# Fitting a nanobody to an acidic, partly aromatic site on a DUF7716 domain

Carboxylates are costly to bury without a partner, while aromatic and aliphatic side chains favor being covered. The site on this DUF7716 domain-containing protein from Eubacteriales has both kinds close together, spread over helices, strands and loops. The binder, a 118-residue nanobody, has to accommodate the mixture.

Target: MELRKATTLREIFGYIRELYLTSGETAVYLDNGWCVYSADESLGLDSVCYADVYPDIDDDDNEIPSPFVTEHGLCLYATDENIQDTITGCLHQKSNASEEEMLQALEYYIENDTFMVLNP

Starting nanobody: QVQLQESGGGLVQAGGSLRLSCAASGYISSIRLTGWYRQAPGKEREFVAAILRSGRTIYADSVKGRFTISRDNAKNTVYLQMNSLKPEDTAVYYCAAKTTPGILPDYWGQGTQVTVSS

The predicted pose of the binder on its target:
């Protein structure tokens, strides 16, 4: 995952799909330690977003965003595992799952803290 | 800083079982992944299994269905239960932890020898 680079969910989904297809599900989860950040709380497929590290934790258990996240006024949109679970879950059920289906599943997961069951 | 201490290695006959343990100490709240890698003589170190901070488990294809990784959060210890062992599983097994983004762990244990006789 490239950190602190302007990107989109479409590009992130494409990156993870390619990693899954070339190197398998294990490789997807080994590329961890990042979150997706945005200026807005909701994203379309082509909205601008950024990958960066998880917030640090200070001695008082306060979250400290990275300098990049703070300087750009970004909010946490989703964790690496939110996205990885969504995409691998979609691809496991439907190998040709569309990016639109992946976004719908991710939004469902974020809103409900549960996975969307794709049609059997 | 993170310190990792492995135990449980040894000699076992093919078809047997072993359980490896990895006790973590230090700044363990920073750990995103704890796992096991192995290195056979003359080969590169390879991924075996890992458990993420969320509790998700991941396995190399060569060990799926035979090995099980688990975690005891109260003891800050990760276990690798190795069943149906084969001579090909003979290696030094390293506990590893990842605290930063990337593919490779940044903290490593000293390693424990596992030898599977035919």
């Amino acid at each position: 995952m490239e950190l602190r680079k302007a990107t989109t969910l479409r590009e992130i989904f494409g990156y993870i799909r390619e990693l899954y297809l070339t190197s398998g599900e294990t490789a997807v989860y080994l590329d961890n330690g990042w979150c997706v950040y945005s200026a807005d709380e909701s994203l379309g497929l082509d909205s601008v977003c950024y990958a960066d590290v998880y917030p640090d934790i200070d001695d008082d258990d306060n979250e400290i965003p990275s300098p990049f996240v703070t300087e750009h006024g970004l909010c946490l949109y989703a964790t690496d595992e939110n996205i990885q679970d969504t995409i691998t879950g979609c691809l496991h059920q439907k190998s040709n799952a569309s990016e639109e289906e992946m976004l719908q599943a991710l939004e469902y997961y974020i809103e409900n803290d549960t996975f969307m069951v794709l049609n059997p | 800083q993170v310190q990792l201490q492995e135990s449980g290695g040894g000699l076992v006959q093919a078809g047997g079982s072993l359980r490896l343990s990895c006790a973590a100490s230090g700044y363990i709240s920073s750990i995103r992944l704890t796992g096991w890698y192995r290195q056979a003589p003359g080969k590169e170190r390879e991924f075996v299994a890992a458990i993420l901070r969320s509790g998700r488990t991941i396995y190399a294809d060569s060990v799926k269905g035979r090995f099980t990784i688990s975690r005891d959060n109260a003891k800050n210890t990760v276990y690798l239960q190795m069943n149906s062992l084969k001579p090909e599983d003979t290696a030094v097994y390293y506990c590893a932890a990842k605290t930063t983004p990337g593919i490779l762990p940044d903290y490593w244990g000293q390693g424990t020898q596992v030898t599977v006789s035919s």

Every structure and outcome here is a computer prediction, and none is measured. Numbering is sequential along each chain, with no antibody scheme applied. Substitutions are always in the binder, and each design is built on and compared with the running best, initially the starting nanobody.

## 1. S54D/Y59G

Introducing S54D/Y59G is predicted to lower binding. In the starting CDR2, S54 hydrogen-bonds to target E81, and the backbone of Y59 to target T26. The variant has no reliable pose. Aspartate may repel the glutamate and glycine may loosen the loop, but the effects cannot be separated.

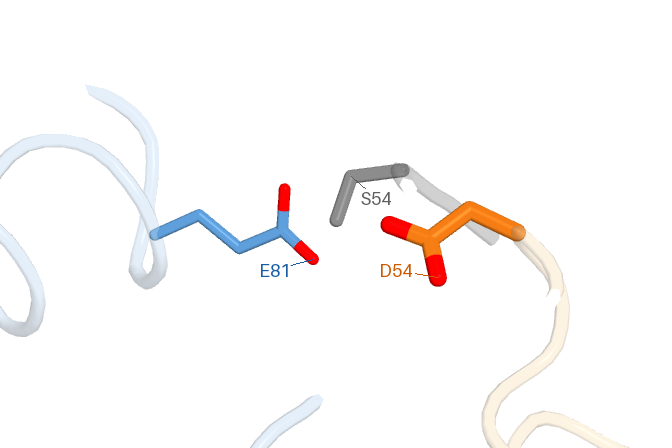
S54D near target E81, with the old side chain in gray, the new one in orange and target residues in blue. These views use one predicted model apiece and draw its polar contacts as dashes; the text counts only contacts that most of the models share.

## 2. P101E

After P101E, the binder shows predicted parity in affinity with the running best. Glutamate rests against target L3, G33 and V53, just as this CDR3 proline does. Its methylene groups may stand in for the ring. Proline stays.

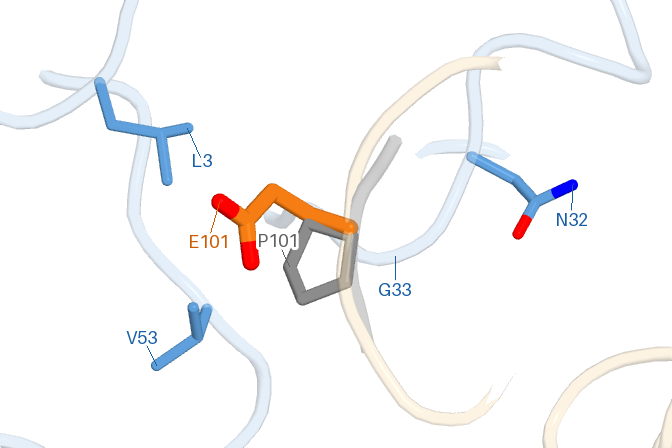
P101E with target L3, N32, G33 and V53.

## 3. S54N/P101R

Entry note: the S54N/P101R variant is expected to bind less tightly than the running best. The model cannot place it with confidence, so it is unclear what becomes of the serine's bond to target E81 or the proline's nonpolar contacts. Either substitution could be responsible.

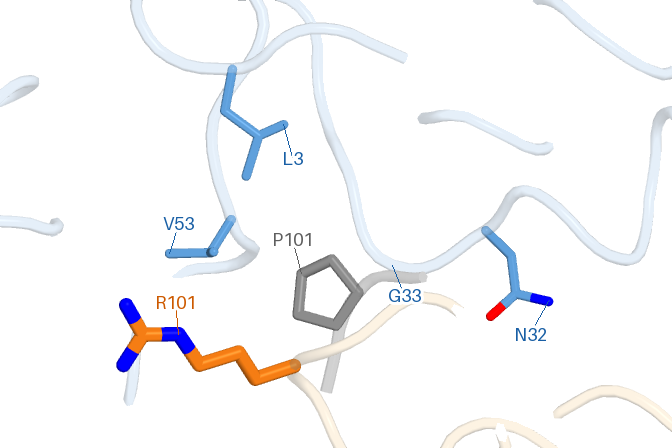
P101R, laid onto the earlier design's pose, with target L3, N32, G33 and V53.

## 4. R56I/K98I

R56I/K98I, in CDR2 and CDR3, strongly disfavors binding in the model. R56 lies against target Y29 and forms a salt bridge with target D85, while K98 hydrogen-bonds to the backbone of target L30 and touches target N32. Isoleucine side chains can make neither polar link, which may explain why no dependable pose emerges.

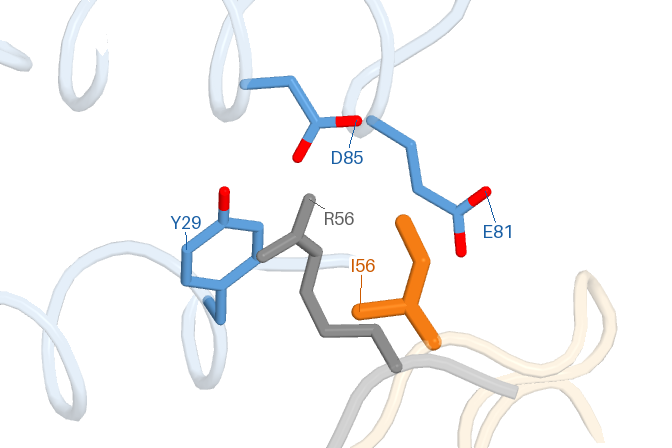
R56I with target Y29, E81 and D85.

## 5. K98Q

Once K98Q is made, the binder is predicted to grip the target more tightly. Glutamine trades the lysine's bond to the target L30 backbone for one to target N32. A neutral amide may be easier to bury beside this loop than a charged amine. This design becomes the running best.

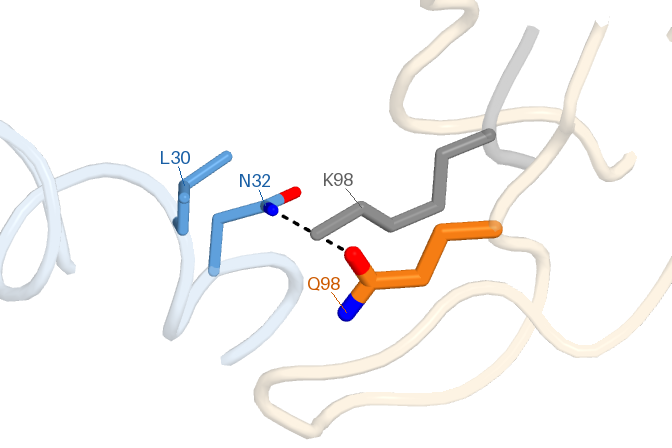
K98Q with target L30 and N32.

## 6. R56N

Introducing R56N sharply lowers predicted binding. In the running best, R56 covers target Y29 and pairs with both E81 and D85 of the target. With asparagine, no credible pose remains. The short, neutral side chain probably lacks the reach and charge these helical acids call for.

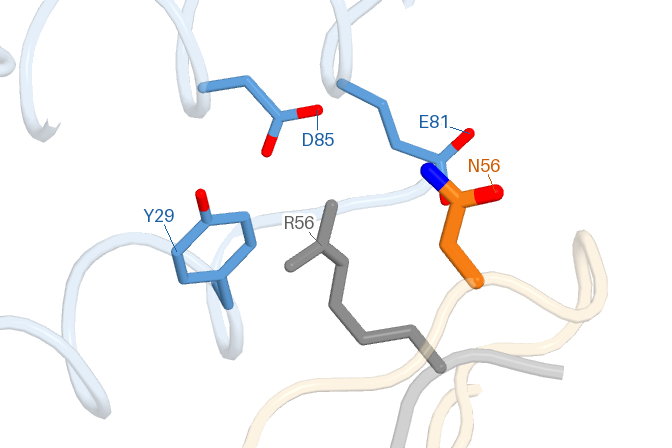
R56N with target Y29, E81 and D85.

## 7. S30R/R32F

After S30R/R32F, the binder shows a computed gain in affinity. In CDR1, F32 keeps the arginine's contact with target Y54 and adds target G33, whose lack of a side chain may leave room for a flat ring. Neither serine nor arginine at position 30 makes a lasting contact, although the added charge could suit an acidic target. The credit cannot be divided, and both carry forward.

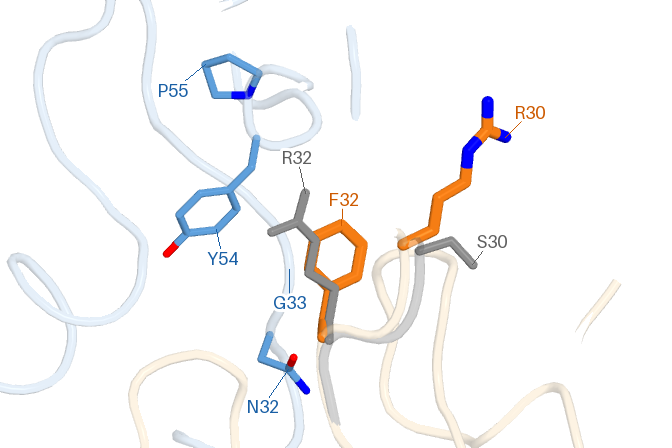
S30R/R32F with target N32, G33, Y54 and P55.

## 8. S54L

Entry note: the S54L variant is predicted to bind less tightly than the running best. Leucine leans on target E81 and hydrogen-bonds to it only through the backbone. Binder R56 loses its salt bridge to that glutamate, and binder I58 shifts from target T26 to L30. New hydrogen bonds to target Y29 and T26 apparently do not compensate, suggesting that a small hydroxyl suits this spot.

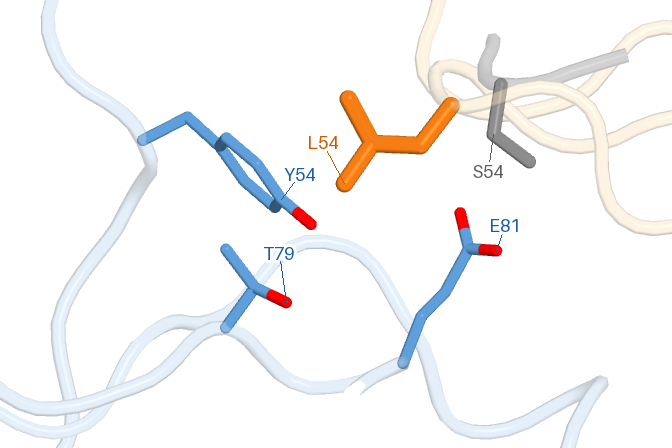
S54L with target Y54, T79 and E81.

## 9. F32H/R56I

F32H/R56I disfavors binding in the model. Histidine preserves the phenylalanine's contacts with target G33 and Y54. I56, however, merely rests against target E81, with both salt bridges gone, and binder Q98 loses its bond to target N32. The missing arginine is the likelier cause, though the substitutions are not isolated here.

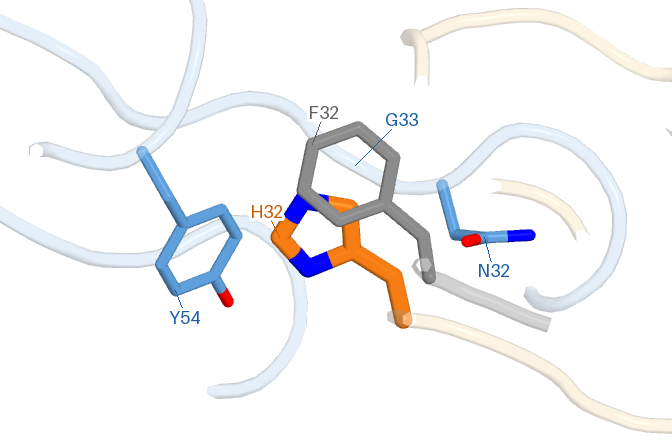
F32H with target N32, G33 and Y54.

## 10. R56T

Once R56T is made, the binder is expected to grip the target more loosely. Threonine hydrogen-bonds to target E81, and binder L52 picks up contact with target Y29. A neutral hydroxyl seems a poor exchange for a cation spanning two carboxylates, so R56 stays.

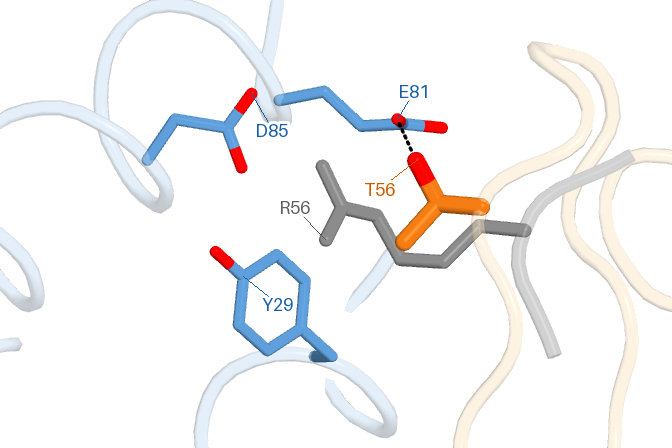
R56T with target Y29, E81 and D85.

## 11. I58M/Q98W

Introducing I58M/Q98W leaves predicted binding essentially intact. M58 adds target L30 to the isoleucine's contacts with target T26 and Y29. W98 also settles on target L30, giving up the glutamine's bond to target N32. Extra nonpolar contact may offset the lost bond, and the running best is unchanged.

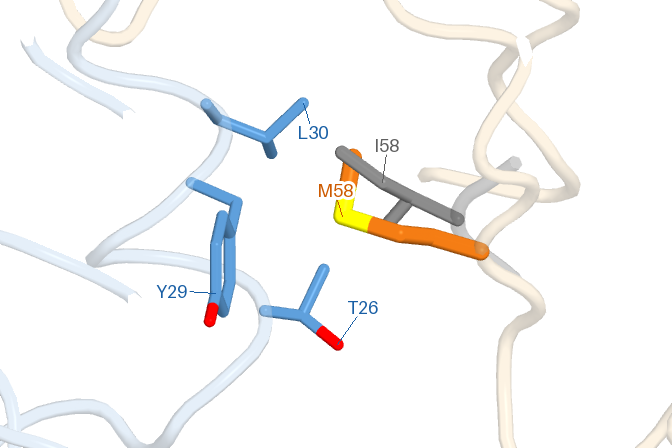
I58M with target T26, Y29 and L30.

## 12. S54D

After S54D, the binder shows a large predicted loss in affinity, and its pose becomes uncertain. Here the aspartate from design 1 is tested alone. It replaces a hydroxyl bonded to target E81 with a like charge, making repulsion a plausible cause.

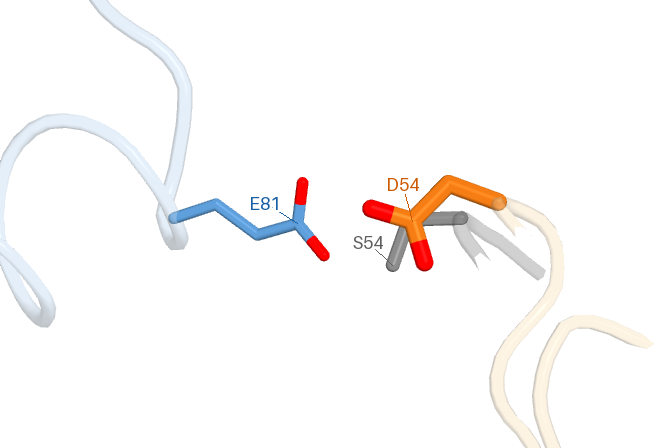
S54D with target E81.

## 13. F32V/L33E

Entry note: the F32V/L33E variant is modelled as binding about as tightly as the running best. Valine keeps target G33 but loses target Y54, which binder R53 now touches. E33 hydrogen-bonds to target N32, where leucine only rests against it. These exchanges may cancel out, and neither substitution is kept.

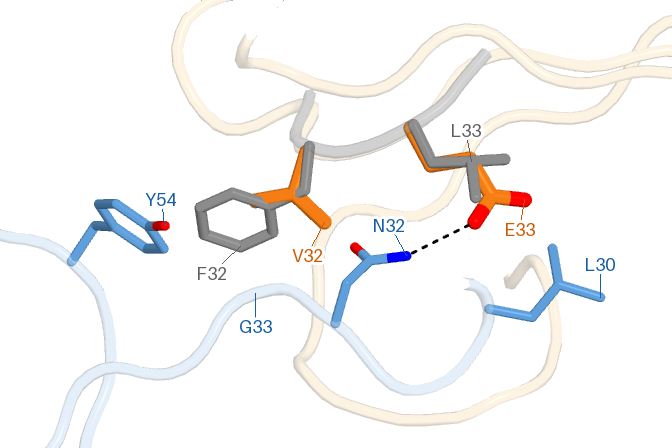
F32V/L33E with target L30, N32, G33 and Y54.

## 14. L52R/R53Y

L52R/R53Y within CDR2 favors binding in the model. L52 only grazes target Y29, N32 and E81. R52 forms salt bridges with target D80 and E81, hydrogen-bonds to target Q84 and the Y29 backbone, and lies against target N32. Y53 makes no persistent contact, whereas R53 brushes target Y54. Binder R30 also gains a bond to the target P55 backbone. The contacts point to R52, and the pair becomes the running best.

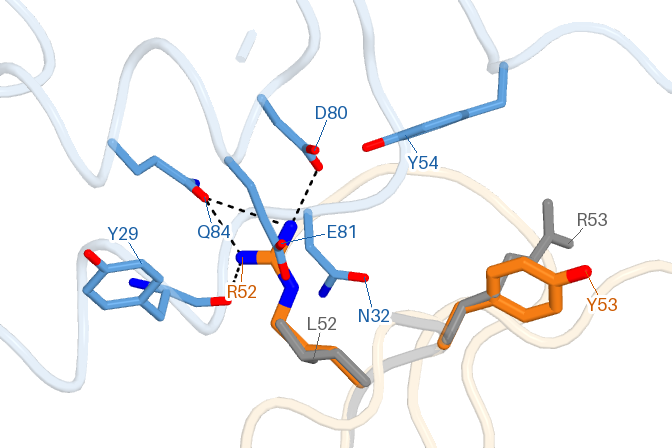
L52R/R53Y with target Y29, N32, Y54, D80, E81 and Q84.

## 15. R52I

Once R52I is made, the binder is predicted to hold the target more loosely. Of the arginine's partners, isoleucine retains only target N32, while binder L33 and Q98 lose their contacts with that residue. Because Y53 is unchanged, this design isolates the value of R52, which probably lies in its charge and hydrogen bonds.

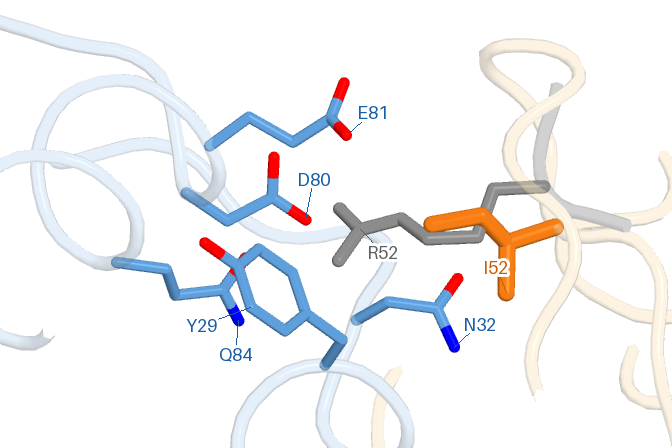
R52I with target Y29, N32, D80, E81 and Q84.

## 16. L33G

Introducing L33G raises predicted binding. Glycine scarcely reaches target N32, which leucine rests against, but its CDR1 neighbors gain. The F32 backbone hydrogen-bonds to target N32, and R30 reaches target D56 and the target Y54 backbone. Binder R56 and I58 give up contact with target Y29 and T26, respectively. Less bulk or more backbone freedom may let CDR1 settle closer. The glycine carries forward.

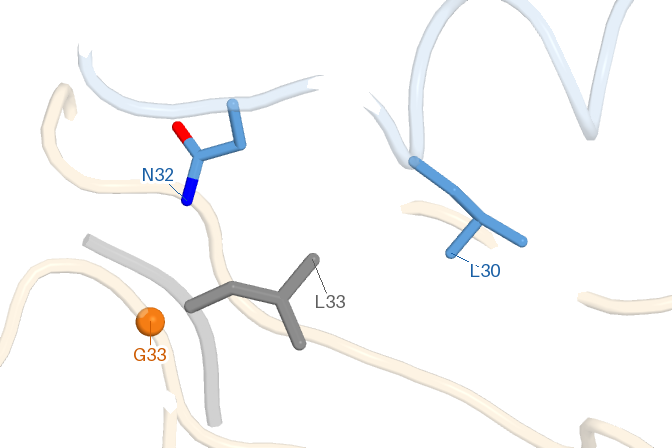
L33G with target L30 and N32.

## 17. T34M

After T34M, the binder shows a computed gain in affinity, and the substitution is kept. Neither residue at this CDR1 position touches the target consistently, so the contacts do not explain the result. Methionine might support the loop from within the nanobody.

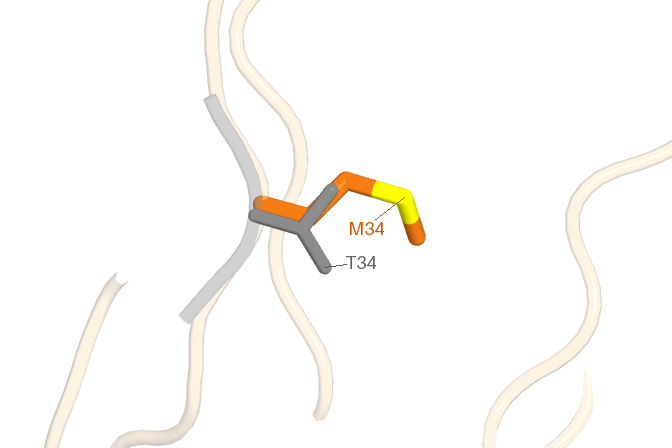
T34M, with no target residue close enough to be drawn.

## The overall best design

Design 17 is the overall best, carrying S30R/R32F/L33G/T34M/L52R/R53Y/K98Q. It is predicted to bind far better than the start, with a confidently modelled interface.

Final nanobody: QVQLQESGGGLVQAGGSLRLSCAASGYISRIFGMGWYRQAPGKEREFVAAIRYSGRTIYADSVKGRFTISRDNAKNTVYLQMNSLKPEDTAVYYCAAQTTPGILPDYWGQGTQVTVSS

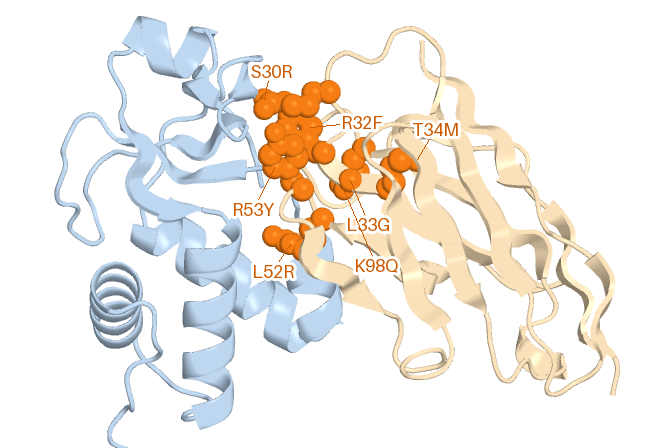
The whole final complex, with the target in pale blue, the binder in pale orange and side chains that differ from the start as orange spheres.

## What this target wants

The predictions favor long cationic side chains facing the target's acidic helical patch. Binder R52 pairs with target D80 and E81, binder R56 with target E81 and D85, and the small hydroxyl of binder S54 bonds to the shared glutamate. Binder R30 ends up paired with target D56, though it is never tested alone.

Around target N32, the model favors neutral hydrogen-bonding groups: the amide of binder Q98 and the backbones of binder F32, Y53 and G102. Glycine is preferred to leucine at binder position 33, and methionine to threonine at 34.

Nonpolar contacts complete the interface. Binder F47 and I58 together cover target T26, Y29 and L30, while binder F32 and P101 cover target G33 and V53. Positions 32, 58 and 101 appear more tolerant, although only P101E shows this in isolation.

The predictions argue against an acid or a bulky aliphatic side chain at binder position 54, and against shorter, uncharged replacements for R52 or R56. Added contacts alone do not ensure a better prediction, especially when they cost a salt bridge.